# A nanobody against a bacterial Rieske domain-containing protein

The target, a bacterial Rieske domain-containing protein: MKPKPGGAGAEGGPLPEVQLVRRRLVTASVLGCLGVNFLMFLRFFFPRALFEPKTIFNVGYPSDYGFGVDEKYKQAYRIWVVRNAEGLVAIYARCTHLGCTPNWNAAENKFKCPCHGSGYDSEGVNVEGPAPRPMDRARIELLPTGEIQVDTSVLYQFGNWDDPGSIVRV

The starting binder, a 116-residue nanobody (VHH): QVQLVESGGGLVQPGGRLRLSCAASGFTFGRAIMQWYRQSPGTERELVAAITSNGGYTDYGDSVKGRFTISRDNAKTTVYLEMNSLKPEDTATYYCSARHDGYRYWGRGTQVTVSS

Computed backbone of the complex, before any changes:
């Protein structure tokens, strides 16, 4: 009677070539799983930047705008172009309360947010309701071609409305 | 005729306090954004503080946050700048500004000097 085996793999193990094939298969499976997990990890960082809305667009010529609020680009680009005595500004159409899109009410001469009743004057200054500050202005510039270009990726808060990029003077 | 007249400037020691006033006339004050700017020789004007027409929102330059307070009294058509914990770096000419219906107006300025 052989002594009771002390080590589990001391006898009766698979042939050496079968053990090697199994180790290679296990190793390849682990590396494959790690590789897939690493690629899935990397994917969380890369794909998130691929679907950004167009933020730079042309809005015509200064001669296209009379005094007041123009709504032509609100739906497509979420801006109003507003002409006042100083020039042209682009108001980003986002309520500063919780980010709803206000509507222009020409009869009241106000932007009115439907979500919680915030109101803003024709320059985007908050005058009623829960909005905590004025609406932002988007970068606006006059191109050498004479066209106006707006960039909604660059926003100017109330304290920065003197920045040259916040107005086209006409 | 639009007028903006600043007052309350002067010489004060470091750590001191001043209150500037700007008396406004010639426009609808209650519909105007009011601002304070300052300028030292050889520098560009910088925004110090701004206040919306109904007083509901204020904004400050980074170097003065927590030390300066802008306020307005629409009944007196006056805007104020309360300046606390004054530093030598605050030495400048302080200008009142109004923005109304796209027009910008400037006062003549008042000197603030912070020195030992």
């Amino acid at each position: 009677m052989k002594p009771k085996p002390g080590g589990a793999g001391a006898e009766g193990g698979p042939l050496p070539e079968v053990q090697l094939v199994r180790r290679r298969l296990v190793t390849a499976s682990v590396l494959g799983c790690l590789g897939v997990n690493f690629l899935m990890f990397l994917r969380f960082f890369f794909p998130r930047a691929l679907f950004e809305p167009k933020t730079i667009f042309n809005v015509g010529y200064p001669s296209d705008y009379g005094f007041g609020v123009d709504e032509k680009y609100k739906q497509a680009y979420r801006i109003w172009v507003v002409r006042n005595a100083e020039g042209l500004v682009a108001i980003y159409a986002r309520c500063t309360h919780l980010g709803c899109t206000p509507n222009w009410n020409a009869a009241e001469n106000k932007f009115k947010c439907p979500c919680h009743g915030s109101g803003y004057d024709s320059e985007g200054v908050n005058v009623e309701g829960p909005a905590p500050r004025p609406m932002d202005r988007a970068r606006i510039e006059l191109l050498p071609t004479g066209e106006i270009q707006v960039d909604t990726s660059v926003l100017y808060q109330f304290g920065n409305w003197d920045d040259p990029g916040s107005i086209v003077r006409v | 005729q639009v007028q903006l007249v600043e007052s309350g400037g002067g010489l004060v020691q470091p750590g001191g306090r001043l209150r500037l006033s700007c008396a406004a006339s010639g426009f609808t004050f209650g519909r105007a954004i009011m601002q304070w700017y300052r300028q030292s020789p050889g520098t560009e004007r910088e925004l110090v503080a701004a206040i919306t027409s109904n007083g509901g929102y204020t904004d400050y330059g980074d170097s003065v946050k927590g030390r300066f307070t802008i306020s307005r009294d629409n009944a007196k058509t006056t805007v104020y700048l309360e300046m606390n914990s004054l530093k030598p770096e605050d030495t400048a000419t302080y200008y009142c500004s109004a923005r109304h219906d796209g027009y910008r107006y400037w006062g003549r300025g008042t000197q603030v000097t912070v020195s030992s």

The site is made mostly of target loops. In the starting design, binder I33 of CDR1 and A50, T52 and Y57 of CDR2 cover a largely nonpolar patch formed by target V125, P134, F158 and W161. The binder's CDR3 reaches the acidic target residues E86, E123 and D162, while its framework meets G159 and D162. Numbering is sequential along each chain and follows no antibody scheme.

Nothing here is measured in a lab: structures and outcomes alike are computed predictions. Each trial is compared with the reference, the best design up to that point.

## Trial 1: I33L/S53A

The pair I33L/S53A gives a large predicted loss. In the reference, binder I33 rests against target V125, F158 and W161, while S53 in CDR2 only grazes V125 and V127. The changes move a branch in one side chain and remove a hydroxyl from the other. The variant cannot be placed reliably on the target, and this trial does not separate their effects.

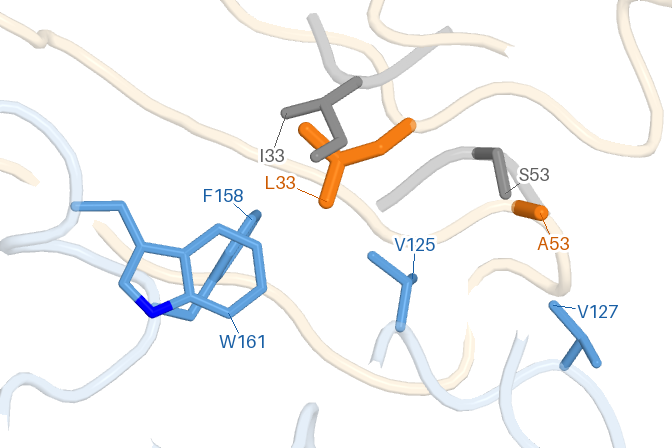
I33L/S53A near target V125, V127, F158 and W161, with old side chains in gray, new ones in orange and target residues in blue. These views use one predicted model apiece and draw its polar contacts as dashes; the discussion ignores those that don't recur across predictions.

## Trial 2: A50M

A50M is strongly disfavored by the calculation. The methyl group of binder A50 lies against the ring of target F158, and with methionine there the model finds no dependable binding arrangement. Both residues are nonpolar, so the likely problem is size: the ring may leave little room for a longer chain.

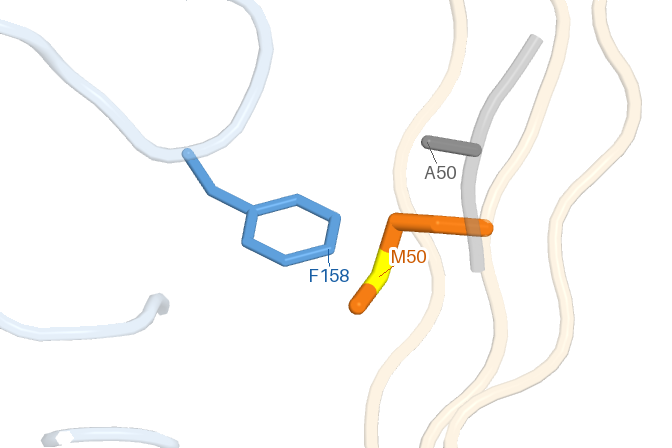
A50M beside target F158.

## Trial 3: T52F

T52F is predicted to impair binding severely. Binder T52 nestles among target V125, P134 and F158. An aromatic ring might seem suited to such neighbors, but the variant has no well-defined position on the target. The space probably accepts only a compact residue.

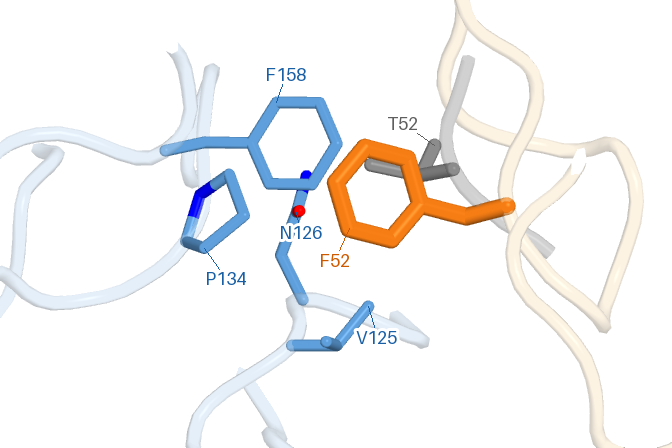
T52F among target V125, N126, P134 and F158.

## Trial 4: D101N

D101N leaves predicted binding essentially unchanged. Binder D101, in CDR3, makes glancing contact with target N84, A85 and E123, and asparagine keeps only the touch on E123. Removing a negative charge near a glutamate might be expected to help, but these groups seem too loosely associated for it to matter.

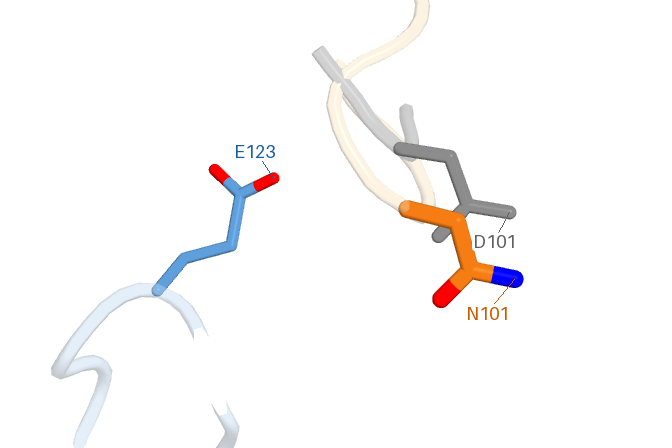
D101N near target E123.

## Trial 5: D101I

The calculation is indifferent to D101I. Isoleucine brushes target N84, A85 and E123 just as the binder's aspartate does. Since acidic, neutral polar and hydrophobic residues all fare alike, this side chain appears to contribute little, and D101 stays.

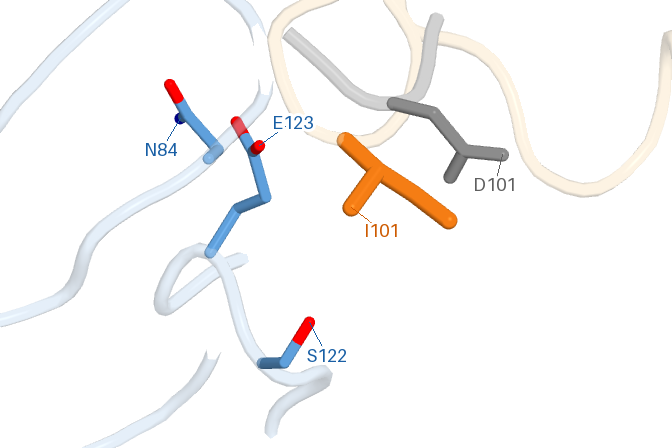
D101I near target N84, S122 and E123.

## Trial 6: S53K

S53K brings a predicted loss. The light contact of binder S53 with target V125 and V127 gives way to a salt bridge between lysine and target D121. That new interaction does not explain the outcome. One possibility is that it fails to repay the cost of ordering and partly desolvating a long, charged side chain.

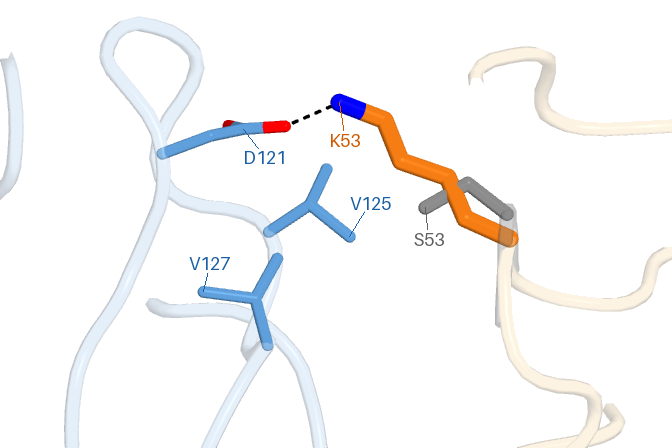
S53K with target D121, V125 and V127.

## Trial 7: G102N

The calculation weighs heavily against G102N. Binder G102, in CDR3, uses its backbone to hydrogen-bond with the backbone of target E86 and with E123. With asparagine, no convincing complex emerges. Glycine permits close approach and unusual backbone angles, and a side chain may interfere with either.

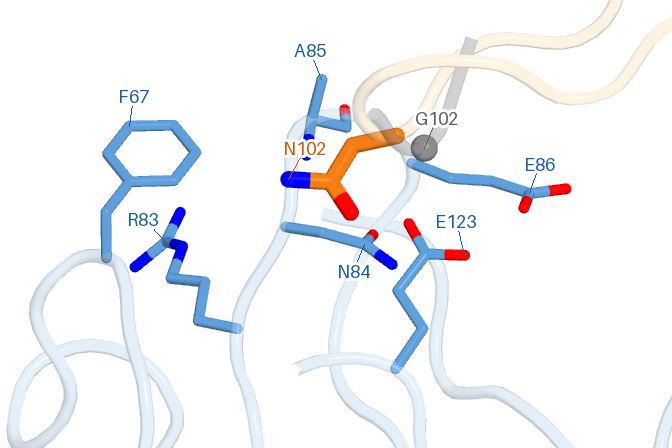
G102N laid onto the earlier design's pose, near target N84, A85, E86 and E123.

## Trial 8: T52D

A large predicted loss follows T52D. Aspartate is close to threonine in size, but it brings a charge to the spot where binder T52 meets target V125, P134 and F158. The variant's placement is uncertain. A plausible cause is the cost of taking a carboxylate out of water and surrounding it with nonpolar groups.

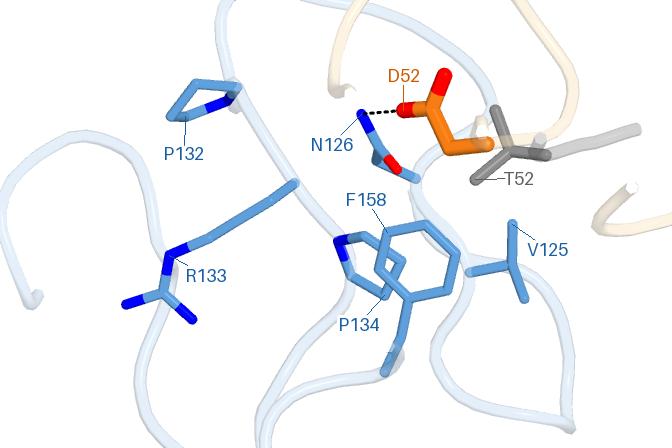
T52D among target V125, R133, P134 and F158.

## Trial 9: I33L

I33L alone is strongly disfavored by the calculation. The fit of binder I33 against target V125, F158 and W161 gives way to a complex that cannot be modelled with confidence. This change is therefore enough to account for trial 1, leaving the effect of S53A unknown. Leucine matches isoleucine in size, so with these binder neighbors the shape of the side chain seems to matter.

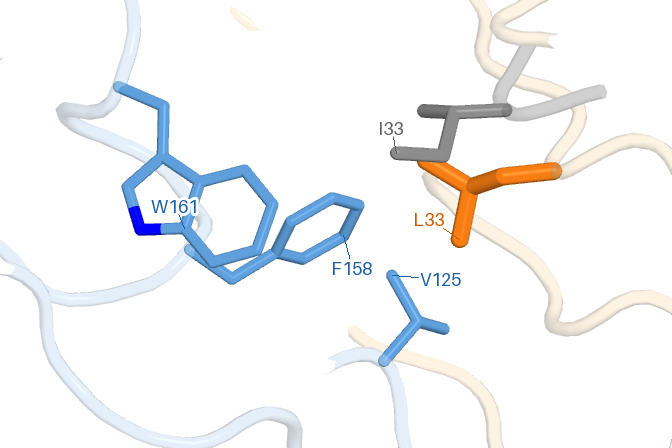
I33L beside target V125, F158 and W161.

## Trial 10: G102Y/Y103R

G102Y/Y103R is predicted to weaken binding greatly. In the reference, binder G102 makes its backbone hydrogen bonds to target E86 and E123, and Y103 leans on target A85. The variant has no reliable pose. A ring in place of glycine could repeat the difficulty of trial 7, although the arginine may also contribute.

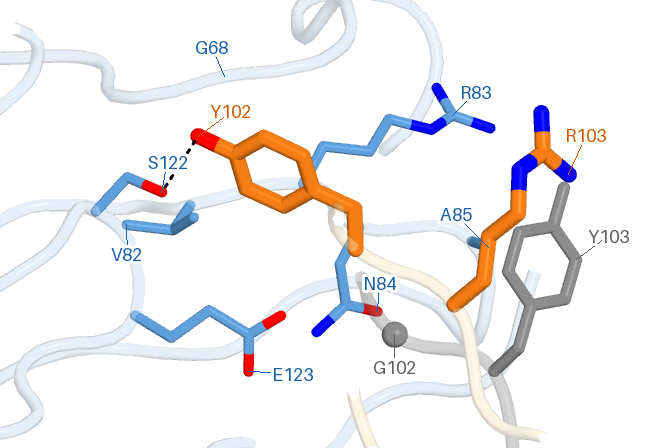
G102Y/Y103R near target R83, N84, A85 and E123.

## Trial 11: T52N/G56A/Y103R

The combination T52N/G56A/Y103R produces a large predicted loss, and the model no longer settles on a complex. In the reference, binder T52 sits in the nonpolar patch, G56 in CDR2 skims target P132, and Y103 contacts target A85. A polar amide at 52 may suit the patch poorly, as aspartate seems to, but no single change can be blamed.

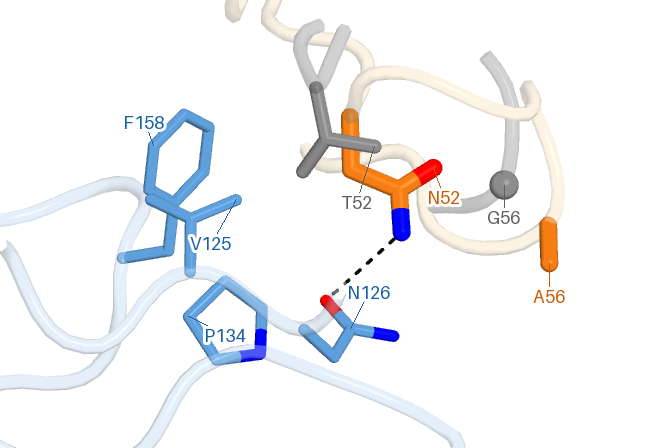
T52N/G56A near target V125, N126, P134 and F158.

## Trial 12: A50I/N54P/Y103W

A50I/N54P/Y103W is heavily disfavored by the calculation, with no trustworthy placement on the target. Isoleucine adds bulk where binder A50 meets target F158, echoing trial 2. Proline restricts the CDR2 backbone where N54 lightly touches target N126 and V127, and tryptophan enlarges the ring next to target A85. Any of these could be responsible.

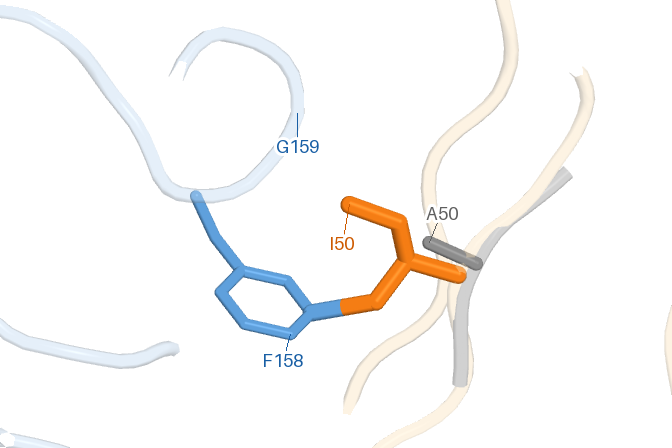
A50I beside target F158 and G159.

## Trial 13: G56D

G56D gives a predicted gain. Binder G56 has only a faint contact with target P132; aspartate keeps it and also comes within reach of target N126. These slight contacts do not clearly explain the improvement, though replacing a flexible glycine may steady CDR2. The design with D56 becomes the reference.

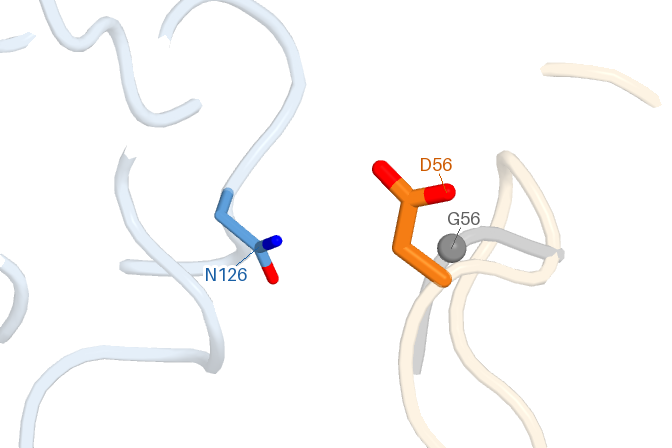
G56D near target N126.

## Trial 14: R31K/N54R

R31K/N54R is favored by the calculation. Binder position 31, in CDR1, has no lasting target contact as either arginine or lysine. At 54, asparagine only skims target N126 and V127, whereas arginine lies along V127 and E128 and hydrogen-bonds to the backbone of G129 and A131. Binder D56 also gains a hydrogen bond to target N126.

Arginine's reach and hydrogen-bond donors suit a loop with exposed backbone carbonyls. The contacts thus point toward N54R, though neither change is tested alone. Both are carried forward.

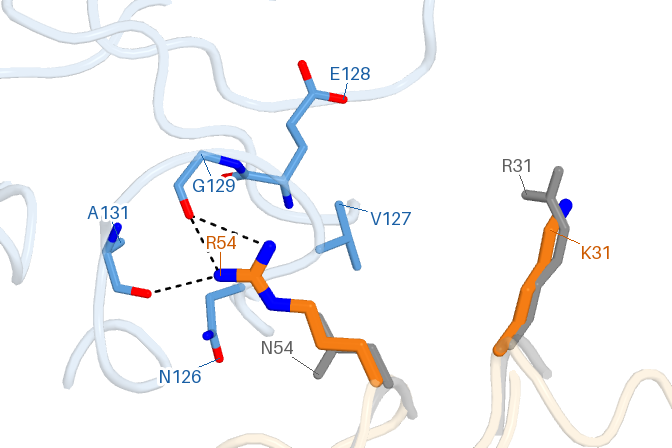
R31K/N54R with target N126, V127, E128, G129 and A131.

## Trial 15: I33L/T52P/S53T

I33L/T52P/S53T is predicted to improve binding. Binder L33 contacts target V125 and F158, as I33 does in the current reference. P52 keeps threonine's contacts with target P134 and F158 and exchanges V125 for R133. Where S53 only grazes the target, T53 hydrogen-bonds to both the backbone and the side chain of N126.

Neighboring binder residues adjust as well. Y57 gains contact with target P132, and K31 meets target V127 while approaching the like-charged K110. R54 gives up its close fit against V127 and E128 and its bond to A131.

Proline is compact and nonpolar, and may hold CDR2 in a shape that presents T53 to N126. Leucine, so costly in trials 1 and 9, is accommodated here, which suggests that its fit depends on the surrounding binder residues. The credit belongs to the set, and all three changes enter the reference.

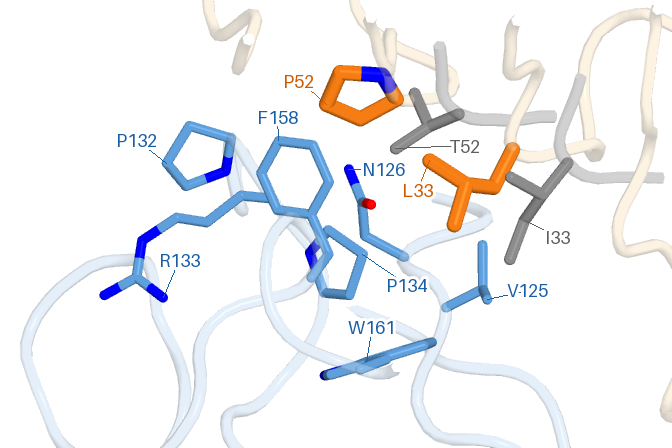
I33L/T52P with target V125, R133, P134, F158 and W161.

## Trial 16: R99N

R99N causes a large predicted loss. Binder R99, in CDR3, pairs with target D162 in the starting design, but by now it forms salt bridges with E86 and E123 and lies against W161. Asparagine has neither that charge nor that reach, and the modelled complex becomes unreliable. Those interactions apparently outweigh any repulsion between R99 and the nearby target R137.

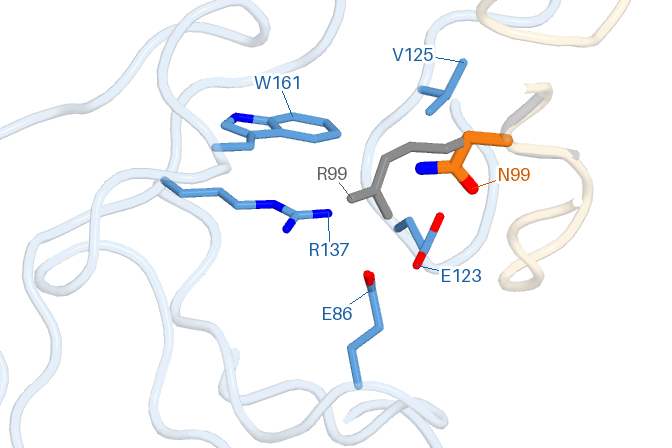
R99N laid onto the earlier design's pose, near target E86, E123, R137 and W161.

## Trial 17: T53Y

T53Y is disfavored by the calculation. Tyrosine spreads over target N126, V127 and E128 and hydrogen-bonds to the backbone of G129, while binder D59 gains a bond to the backbone of target G159. However, the hydrogen bonds from T53 to N126 are gone. As with lysine in trial 6, a longer side chain finds new partners yet seems less suited than a small hydroxyl residue.

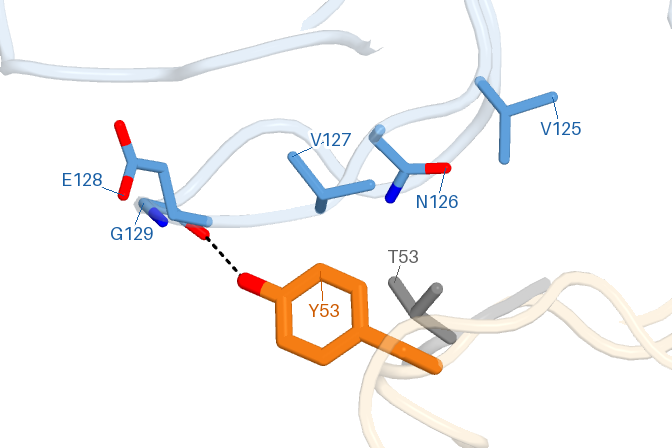
T53Y along target N126, V127, E128 and G129.

## Trial 18: L33W/R54I/G102R

L33W/R54I/G102R is predicted to impair binding sharply, and leaves the binder without a credible position. Tryptophan adds bulk where binder L33 meets target V125 and F158. Isoleucine removes the hydrogen-bond donors of R54, now only loosely in touch with target N126 and G129 to P132. Arginine replaces G102, which in this reference lightly contacts target N84 and D121 to E123. Crowding at 33 or 102 is plausible, but the effects cannot be separated.

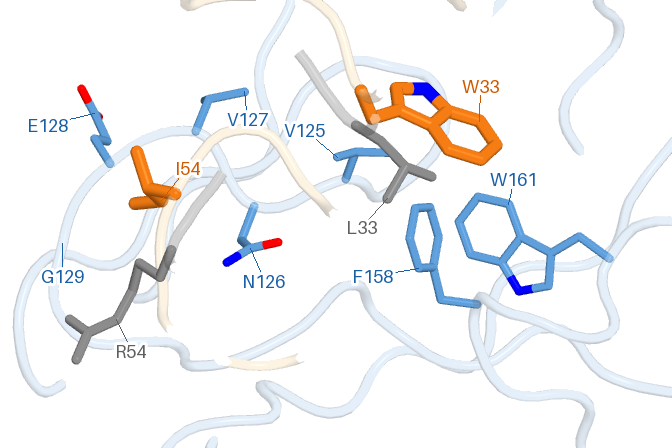
L33W/R54I near target V125, V127, G129, F158 and W161.

## The final design

The best design is the one from trial 15. It carries R31K/I33L/T52P/S53T/N54R/G56D, has a confidently modelled interface, and shows a large predicted gain over the start.

Its sequence: QVQLVESGGGLVQPGGRLRLSCAASGFTFGKALMQWYRQSPGTERELVAAIPTRGDYTDYGDSVKGRFTISRDNAKTTVYLEMNSLKPEDTATYYCSARHDGYRYWGRGTQVTVSS

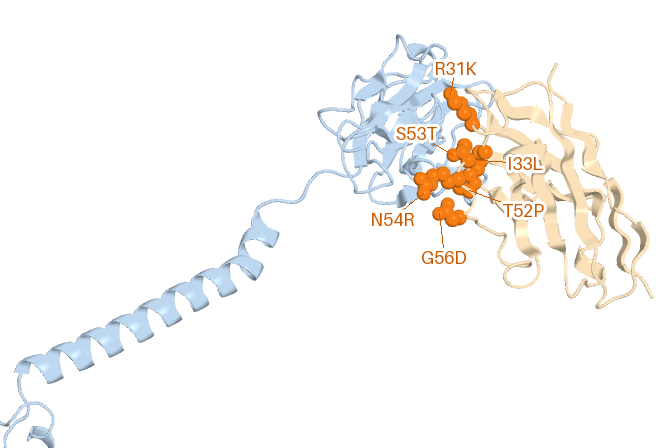
The whole final complex, with the target in pale blue, the binder in pale orange and the side chains that differ from the start as orange spheres.

## What this target wants from a binder

The predictions favor a close, compact fit to the patch around target V125, P134 and F158. Binder A50 and P52 supply small nonpolar surfaces, L33 a medium aliphatic chain, and Y57 a ring against target P132, R133 and F158. They disfavor extra bulk at 50 and an aromatic or acidic residue at 52. The choice between isoleucine and leucine at 33 depends on context: leucine appears in a favored design only alongside P52 and T53.

At the neighboring target loop, the calculation prefers a small hydroxyl residue at binder 53, with threonine bonding to N126, over lysine or tyrosine. Aspartate is favored over glycine at 56. K31 and R54 arrive together in a predicted gain, but their individual value is unknown.

In CDR3, the predictions favor a long, positive side chain at 99, facing target E86 and E123, and the final model also pairs binder R104 with E86. Every variant that replaces G102 is strongly disfavored, whereas 101 tolerates both substitutions tried. Y103 is changed only in disfavored combinations, so its own requirements remain open, as do those of the untested binder Y37, L47 and D59 around target G159 and D162. Overall, the predictions favor side chains that fit the available space, and an added salt bridge or broader contact does not by itself ensure a gain.